Substitutions in an antibody Fv modeled against translation initiation factor IF-1

Target, IF-1 from Gammaproteobacteria: MAKDDVIEFEGSVSETLPNTMFRVKLENGHEIIAHISGRMRKNYIRILTGDRVKVEMTPYDLTKGRITYRMK

Starting Fv: VH: EVQLVESGGGLVRPGRSLRLSCTVSGFTSNNKDVSWVRQAPGKGLEWISFIFIWDDEETKEYAASVKGRFTISRDDSKNIAYLQMNSLKTEDTAVYYCTRLTYTTTRNSFHTGMDVWGQGTTVTVSS VL: DIQMTQSPSSLSASVGDRVTITCRTSQDIYKYVAWYQQKPGKAPKLLIFDASNLQTGVPSRFSGSGSGTVFTLTISSLQPEDFAAYYCQQYKSLSKTFGQGTRLEIK

Predicted structure:
């Protein structure tokens, strides 16, 4: 299966966590732990509590995701 | 058509090491992600390790029973996955299967299962 | 790790019987369950994914159901070739744990 074919949700950051991790409440009501994507890290994008984000679910692991986009 | 062939099994003494190989052939370019599953004689299936690459980062995961002793790796230029097994114990005696996970997405959905399995290679750890 | 518990551990049934195998999980896994058949000396074969979706080539007498923490595999009319072990597996997390298995014997 292609890596480009991933599950994406919108959500809001409920808590910032150590090691550039975040607790995110997804639009489907689930809460997950997300890391910032490598691309966003390279561009120095800061994520704060209350930010709305797009999250790609980690392949093969539906308990974790990666923040790929910060919305306002 | 995807095929997986395990090799490297054999008889070894406790405390020794062995490396298993999983050769992947006939695959599409999109799914080289591999898991190892073992089955001790007369027992059920036990997942032991998984490796995939996403966003240029390698992810490896291990069952508690082998963590710290086994290392999974892959060489995509050769289409081979490896399981390095160190500090082998008699309870590691099993048939070792290499398997591919199915990964398919739809909006708000996620599908996986182990749809392709090798024939298995037997590891016997005995004094 | 998410625990997977199958029942029964073994089962005897006659050709034509309806057979149900249950898998219970230690936490909610929504629908992320697969079922496998394994015949002696062979690698396992995927039957069902996402709790209820039939893998290509699997006879329609096999079906899966369930959500959350309880899942079932049903064989609607048992055939002689269905003598095998059956395993459930969760794939919600990276640790792709299996149930302990159910051995199905045909009378």
């Amino acid at each position: 299966m292609a890596k480009d074919d991933v599950i994406e949700f919108e959500g809001s950051v409920s808590e910032t966590l150590p090691n550039t991790m975040f607790r995110v409440k997804l639009e489907n009501g689930h809460e997950i732990i997300a890391h910032i994507s490598g691309r966003m890290r390279k561009n120095y994008i800061r994520i704060l509590t209350g930010d709305r984000v797009k999250v790609e679910m980690t392949p093969y692991d539906l308990t974790k995701g990666r923040i790929t986009y910060r919305m306002k | 058509e995807v095929q997986l062939v395990e090799s490297g099994g054999g008889l070894v003494r406790p405390g020794r090491s062995l490396r298993l190989s999983c050769t992947v052939s006939g695959f599409t370019s999109n799914n080289k992600d591999v898991s190892w599953v073992r089955q001790a004689p007369g027992k059920g299936l036990e997942w032991i390790s998984f490796i995939f690459i996403w966003d240029d980062e390698e992810t490896k995961e291990y069952a508690a029973s082998v963590k710290g002793r086994f290392t999974i790796s892959r060489d995509d230029s050769k289409n081979i996955a490896y399981l390095q097994m160190n500090s082998l114990k008699t309870e590691d005696t099993a048939v070792y299967y290499c398997t591919r996970l199915t990964y398919t997405t739809t909006r708000n959905s996620f599908h996986t299962g182990m749809d392709v399995w090798g024939q298995g290679t037997t590891v016997t750890v005995s004094s | 790790d998410i625990q997977m518990t199958q029942s029964p551990s073994s089962l005897s049934a006659s050709v034509g019987d309806r057979v149900t195998i249950t898998c219970r999980t230690s936490q909610d896994i929504y629908k992320y369950v697969a079922w496998y058949q394994q015949k002696p000396g062979k690698a396992p074969k995927l039957l069902i994914f996402d709790a209820s979706n039939l893998q290509t080539g699997v006879p329609s007498r096999f079906s899966g159901s369930g959500s959350g923490t309880v899942f079932t595999l049903t064989i609607s009319s048992l055939q002689p070739e269905d003598f095998a072990a059956y395993y459930c597996q969760q794939y919600k997390s990276l640790s792709k744990t299996f149930g302990q298995g159910t051995r199905l014997e045909i009378k």

Binder residues are marked HC (heavy chain) or LC (light chain) and numbered sequentially along each chain; unmarked residues belong to the target. The starting site centered on the loop from Pro59 to Thr63, with Tyr60 surrounded by side chains from both antibody chains. HC CDR-H3 also reached the N-terminal stretch from Asp5 to Ile7. All structures were computed, so every effect on binding described here is a prediction rather than a measurement.

Trial 1 applied HC Asn30→Pro, HC Asn31→Lys and HC Tyr103→Thr to the starting design, the first incumbent. The asparagines had only grazed the target, while the tyrosine lay against Asp5, Pro59 and Tyr60. Predicted binding was essentially unchanged, and the incumbent stayed. HC Thr103 retained only Tyr60, but HC Thr112 moved against that same ring, perhaps compensating.

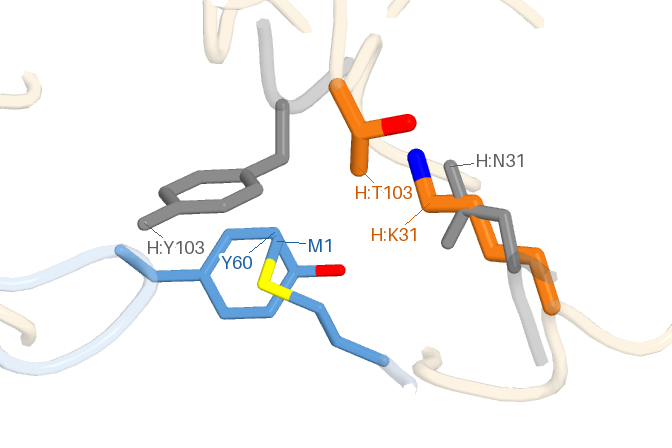
HC Tyr103→Thr and HC Asn31→Lys near Met1 and Tyr60, with the old binder laid onto the new pose, old side chains gray, new ones orange and target residues blue. In every panel, a dashed line is a polar contact in that particular model; the discussion ignores those that don't recur across predictions.

Trial 2 combined HC Asp55→Arg, HC Thr105→Val and LC Ser93→Lys. The aspartate had formed a salt bridge with Arg66, the threonine had touched Asp5, Val6 and Ile7, and the serine had brushed the Tyr60 loop. The variant was predicted to bind better and became the incumbent. HC Arg55 paired with Glu56 and made a backbone hydrogen bond with Asp4, HC Val105 settled against Met1, Ile7 and Phe9, and LC Lys93 met Thr63. Hydrogen bonds to Asn28, His30 and Tyr60 appeared elsewhere. Valine plausibly suited its greasy neighbors better than threonine, though no single substitution could be credited.

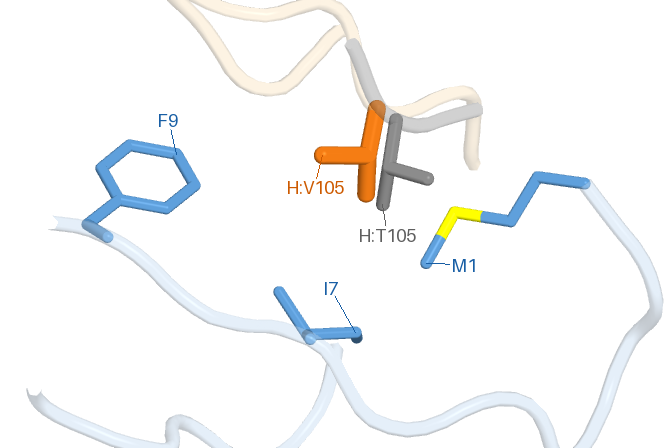
HC Thr105→Val beside Met1, Ile7 and Phe9, with the old binder laid onto the new pose.

Trial 3 tested HC Leu101→Ala alone. The leucine had rested on Tyr60 and shared a backbone hydrogen bond with it. The result was a large predicted loss, and the substitution was dropped. The model found no reliable placement for the Fv, suggesting that a methyl group was too small to support Tyr60.

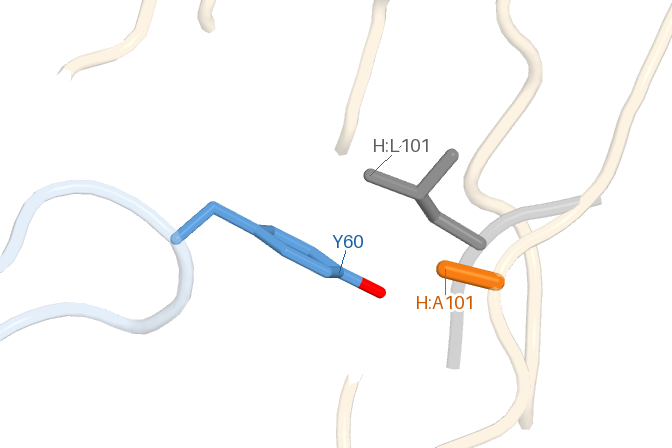
HC Leu101→Ala beside Tyr60, with the variant laid onto the incumbent's pose.

Trial 4 introduced HC Asp33→Thr, HC Arg107→Ile and HC Thr112→Ile. The aspartate had bridged to Lys3 and hydrogen-bonded to Tyr60, the arginine had paired with Glu27, and the threonine had skimmed Tyr60. This set was predicted to bind worse and was not kept. HC Thr33 still leaned on Tyr60 and HC Ile112 reached Pro59, but both salt bridges and the hydrogen bond were gone. The added nonpolar contact apparently did not repay those polar losses.

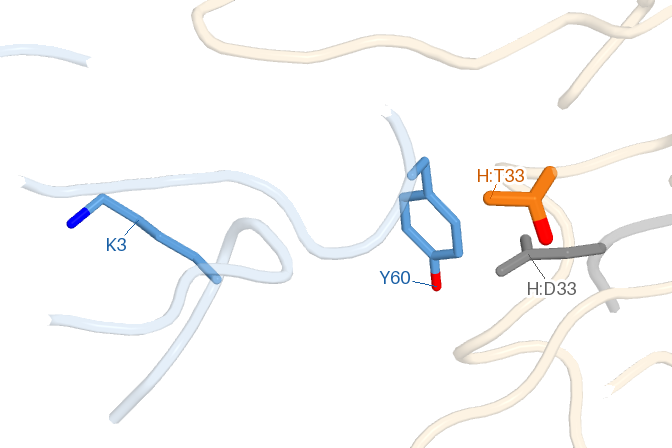
HC Asp33→Thr with Lys3 and Tyr60.

Trial 5 made HC Arg55→Glu, HC Leu101→Val and LC Lys92→Leu. These positions had engaged, respectively, Asp4 and Glu56, Tyr60, and Leu62 and Thr63. Together the substitutions were predicted to be harmless, without displacing the incumbent. HC Glu55 lost contact, as might be expected beside acidic residues, while HC Val101 and LC Leu92 preserved their predecessors' interactions. Valine thus seemed large enough where alanine had not been, although opposing effects could have canceled.

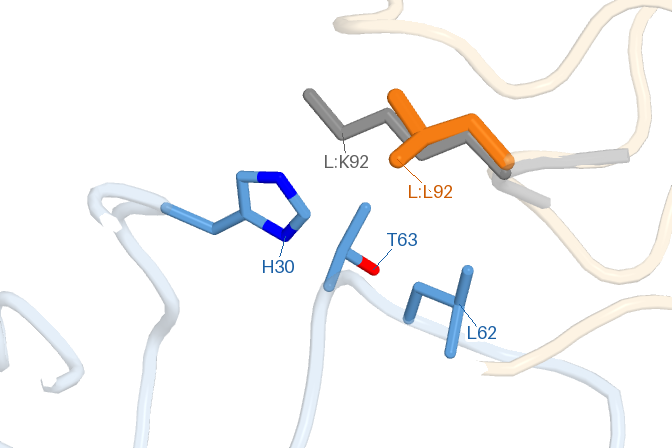
LC Lys92→Leu with His30, Leu62 and Thr63.

Trial 6 brought in HC Phe52→Val, HC Thr102→Tyr and HC Tyr103→Trp. The phenylalanine had covered Pro59 and Tyr60, and the threonine had been marginal. The tyrosine had contacted Ile7, Pro59 and Tyr60 and hydrogen-bonded to the Lys3 backbone. Predicted binding was reduced, so the incumbent stood. HC Val52 no longer reached Pro59, HC Tyr102 found no steady partner, and HC Trp103 lay on Lys3 and Pro59, away from Tyr60. HC Asp33 also let go of Tyr60, so a looser enclosure of that ring was a likely cause.

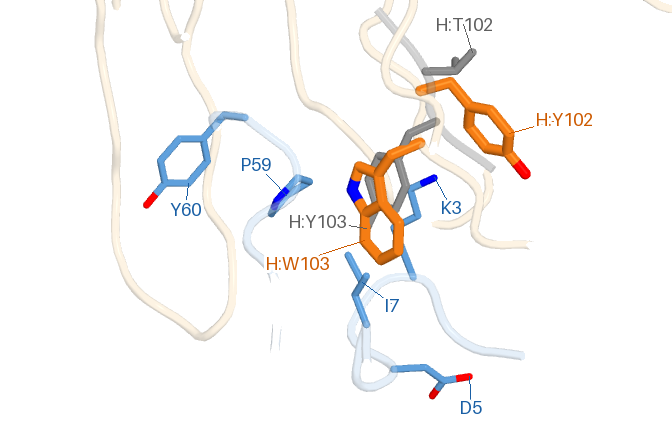
HC Tyr103→Trp and HC Thr102→Tyr with Lys3, Asp5, Ile7, Pro59 and Tyr60.

Trial 7 comprised HC Asn31→Leu, HC Ile53→Asn and HC Arg55→Val. The asparagine had been peripheral, the isoleucine had made a backbone hydrogen bond with Lys3, and the arginine had held Asp4 and Glu56. By the model, this variant was less likely to bind, and it was set aside. None of the new residues made firm contact, and interactions with Pro59 and Tyr60 thinned. Since losing the arginine had been tolerated in trial 5, that loss probably was not the whole explanation.

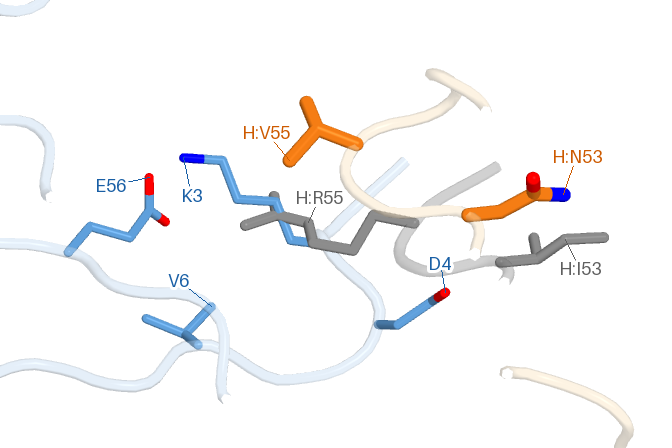
HC Arg55→Val and HC Ile53→Asn with Lys3, Asp4, Val6 and Glu56.

Trial 8 joined HC Thr112→Ile, LC Tyr91→Glu and LC Leu94→Trp. The threonine had sat at the edge of Tyr60, the tyrosine against Leu62, and the leucine against Tyr60 and Asp61. The variant was predicted to bind far worse and was discarded. No dependable complex emerged. A charge beside Leu62 or a bulky indole beside Tyr60 could have been responsible; HC Ile112 had at least allowed a pose in trial 4.

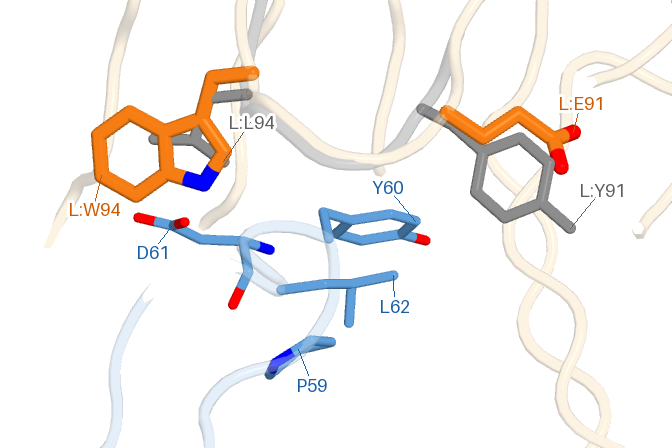
LC Leu94→Trp and LC Tyr91→Glu beside Pro59 through Leu62, with the variant laid onto the incumbent's pose.

Trial 9 tried HC Phe52→Met, HC Ser109→Thr and LC Lys92→Tyr. The phenylalanine had spanned Pro59 and Tyr60, the serine had brushed Phe9 and Asn28, and the lysine had lain along Leu62 and Thr63. The model indicated neither a clear gain nor a clear loss, and nothing was carried forward. HC Met52 kept only Tyr60, and HC Thr109 remained marginal. LC Tyr92 retained the packing and the main-chain hydrogen bond to Leu62, a bond that needed no particular side chain.

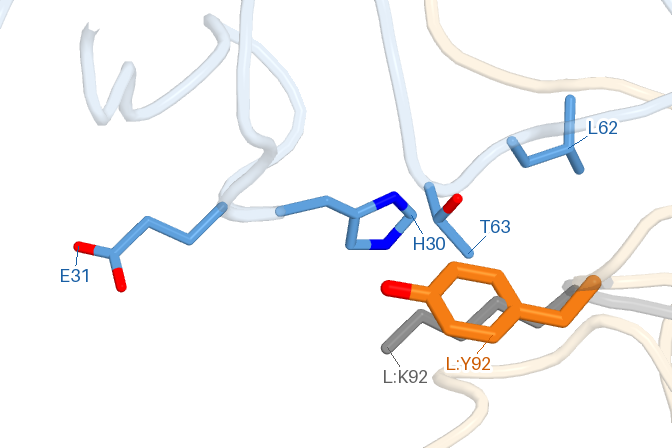
LC Lys92→Tyr with His30, Glu31, Leu62 and Thr63.

Trial 10 changed only HC Phe110→Tyr, at a ring nestled among Ile7, Phe9 and Leu62. This was predicted to be very harmful and was rejected. The pose shifted, HC Tyr110 had no stable contact, and hydrogen bonds to Asp4 and Asn28 disappeared. The hydrophobic patch probably offered neither room nor a partner for the added hydroxyl.

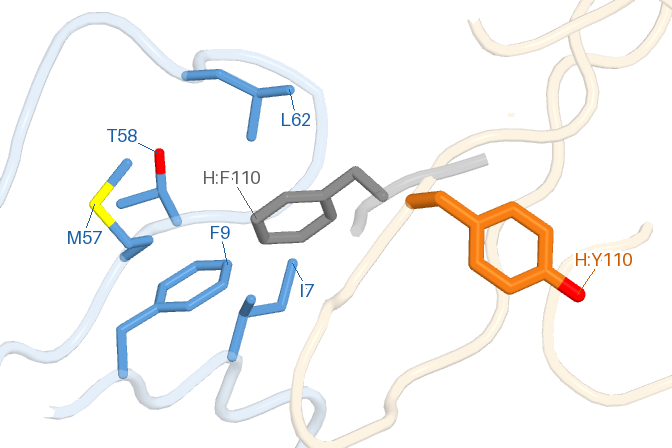
HC Phe110→Tyr with Ile7, Phe9, Met57, Thr58 and Leu62.

Trial 11 grouped HC Asn30→His, HC Asn31→Phe and HC Phe50→Ser. Both asparagines had been in slight contact near Lys3, whereas the phenylalanine had pressed on Tyr60. Predicted binding fell sharply, leaving the incumbent in place. The model could not settle on a pose. Removing an aromatic wall beside Tyr60 was the likeliest cause, given that other substitutions at the asparagines had been tolerated in trial 1, but it was not isolated.

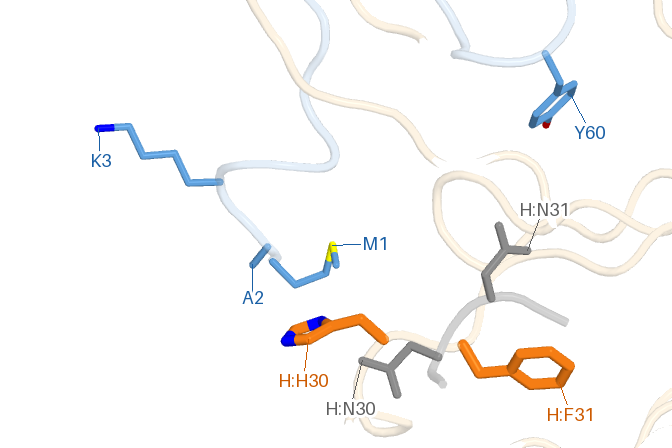
HC Asn30→His and HC Asn31→Phe with Met1, Ala2, Lys3 and Tyr60.

Trial 12 examined LC Leu94→Ile, where the leucine had touched Tyr60 and Asp61. The isomer was predicted to bind worse and was not adopted. LC Ile94 kept Asp61 but lost Tyr60, and HC contacts with Pro59 and Asp4 lapsed. Branching closer to the backbone seemed to spoil the fit despite similar size and hydrophobicity.

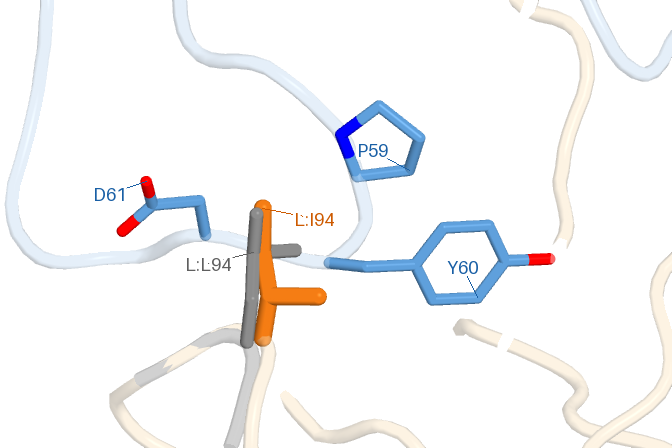
LC Leu94→Ile with Pro59, Tyr60 and Asp61.

Trial 13 took LC Lys92→Leu by itself. The lysine had lain against Leu62 and Thr63, with its main chain bonded to that of Leu62. The substitution was predicted to be helpful, and this variant became the incumbent. The contacts were the same and so did not explain the gain, though leucine may have been a better neighbor for Leu62 than a charged side chain. In hindsight, the accompanying substitutions in trial 5 may have masked this benefit.

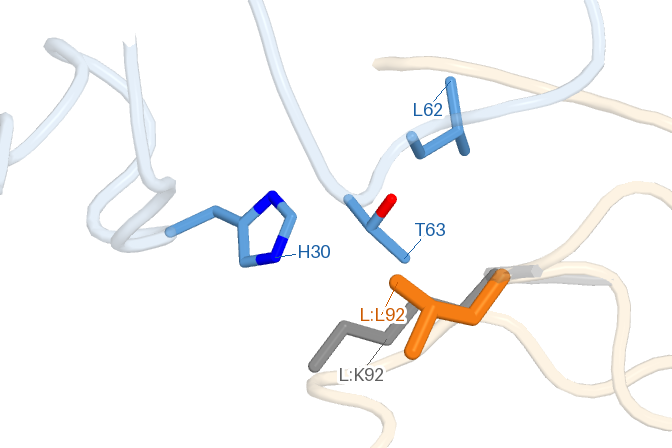
LC Lys92→Leu beside His30, Leu62 and Thr63.

Trial 14 combined HC Phe52→Tyr, HC Trp54→Tyr and HC Phe110→Val. The old rings had contacted, in order, Pro59 and Tyr60; Thr58 and Pro59; and Ile7, Phe9 and Leu62. A predicted gain followed, and all were carried into a new incumbent. HC Tyr52 kept its partners. HC Tyr54 added packing on Asp4 and Ile7 and hydrogen bonds to the Asp5 and Ile7 backbone, plausibly securing the N-terminal stretch. HC Val110 fitted against Phe9, Pro59 and Leu62, suggesting that this position needed nonpolar character more than a ring. The individual contributions were not separated.

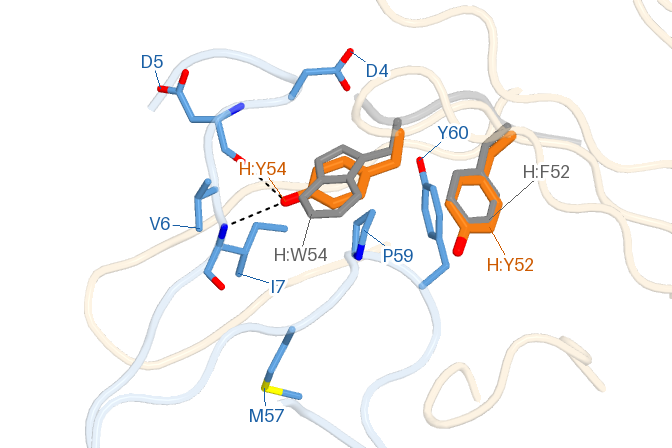
HC Trp54→Tyr and HC Phe52→Tyr with Asp4 through Ile7, Met57, Pro59 and Tyr60.

Trial 15 made HC Val34→Tyr, LC Val33→Leu and LC Leu94→Ser. Neither valine had steady target contact, while the leucine still lay on Tyr60 and Asp61. The variant was less likely to bind, by the model, and was dropped. LC Ser94 only grazed those residues, and the other replacements stayed off the interface. HC Tyr54 lost its bonds to the Asp5 and Ile7 backbone, and new polar contacts with Glu56 and Pro59 apparently did not compensate.

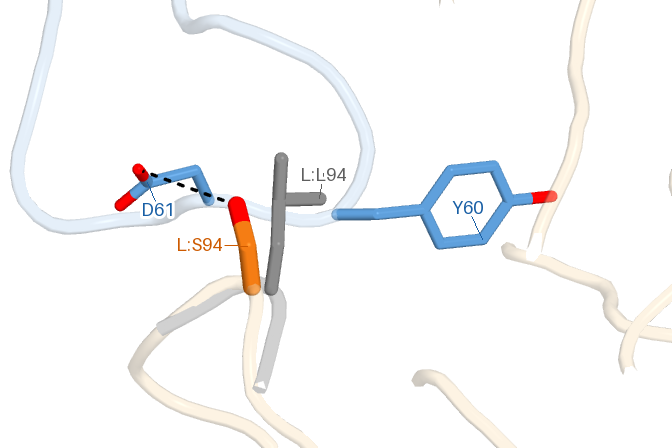
LC Leu94→Ser with Tyr60 and Asp61.

Trial 16 isolated LC Leu94→Ser at the same Tyr60 and Asp61 contact. Predicted binding was again reduced, and the leucine was retained. The serine formed a main-chain hydrogen bond with Tyr60 but gave up the side-chain packing, and LC Tyr32 lost its bond to His30. As with isoleucine, the loss of leucine's fit against Tyr60 was a likely reason.

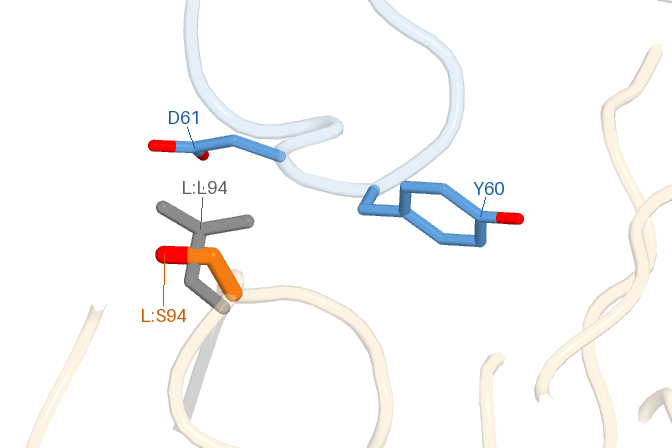
The single substitution LC Leu94→Ser beside Tyr60 and Asp61.

Trial 17 tested HC Thr102→Ser, at a residue only lightly touching Tyr60. It was predicted to be harmless, with no clear benefit, so the incumbent remained. The serine was equally peripheral, suggesting that the methyl group contributed little.

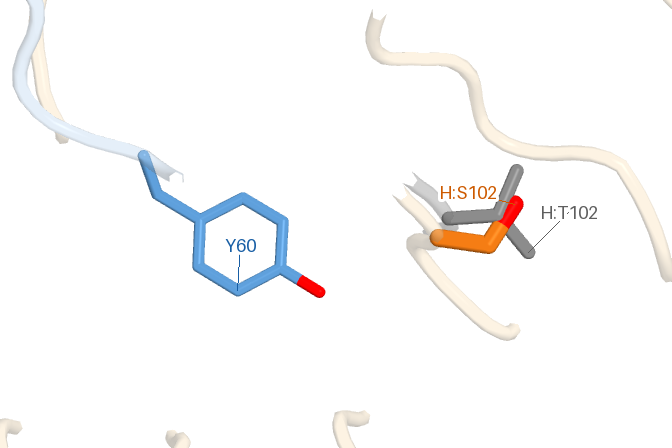
HC Thr102→Ser near Tyr60.

The best design overall was the one from trial 14: VH: EVQLVESGGGLVRPGRSLRLSCTVSGFTSNNKDVSWVRQAPGKGLEWISFIYIYRDEETKEYAASVKGRFTISRDDSKNIAYLQMNSLKTEDTAVYYCTRLTYTVTRNSVHTGMDVWGQGTTVTVSS VL: DIQMTQSPSSLSASVGDRVTITCRTSQDIYKYVAWYQQKPGKAPKLLIFDASNLQTGVPSRFSGSGSGTVFTLTISSLQPEDFAAYYCQQYLKLSKTFGQGTRLEIK

It carried HC Phe52→Tyr, HC Trp54→Tyr, HC Asp55→Arg, HC Thr105→Val, HC Phe110→Val, LC Lys92→Leu and LC Ser93→Lys. It was predicted to bind far better than the starting Fv, with moderate confidence in the modeled interface.

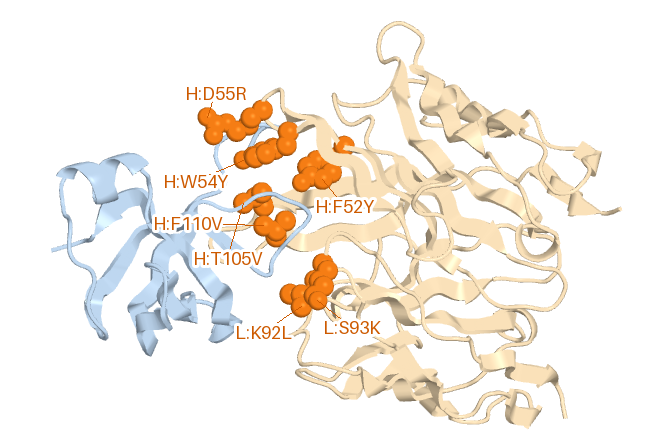
The whole final complex, with the target pale blue, the binder pale orange and side chains that differ from the start as orange spheres.

Above all, the predictions favored a close enclosure of Pro59 and Tyr60. It used aromatics at HC 50, 52 and 103, leucine at LC 94, an aliphatic side chain larger than alanine at HC 101, and hydrogen bonds from HC Asp33 and LC Lys96. The direct evidence was strongest for HC 101 and LC 94, while HC 52 and 103 tolerated some replacements. The surface formed by Ile7, Phe9 and Leu62 favored hydrophobic partners, supplied by valines at HC 105 and 110, LC Tyr91 and LC Leu92. At the rim, the favored design had HC Tyr54 bonding to the N-terminal backbone, HC Arg55 beside Asp4 and HC Arg107 paired with Glu27, although these were only varied in combinations.

The predictions argued against alanine at HC 101, tyrosine at HC 110, and isoleucine or serine at LC 94. Less directly, they disfavored removing the ring at HC 50, placing a charge at LC 91, or giving up the salt bridges to Lys3 and Glu27 for nonpolar contact.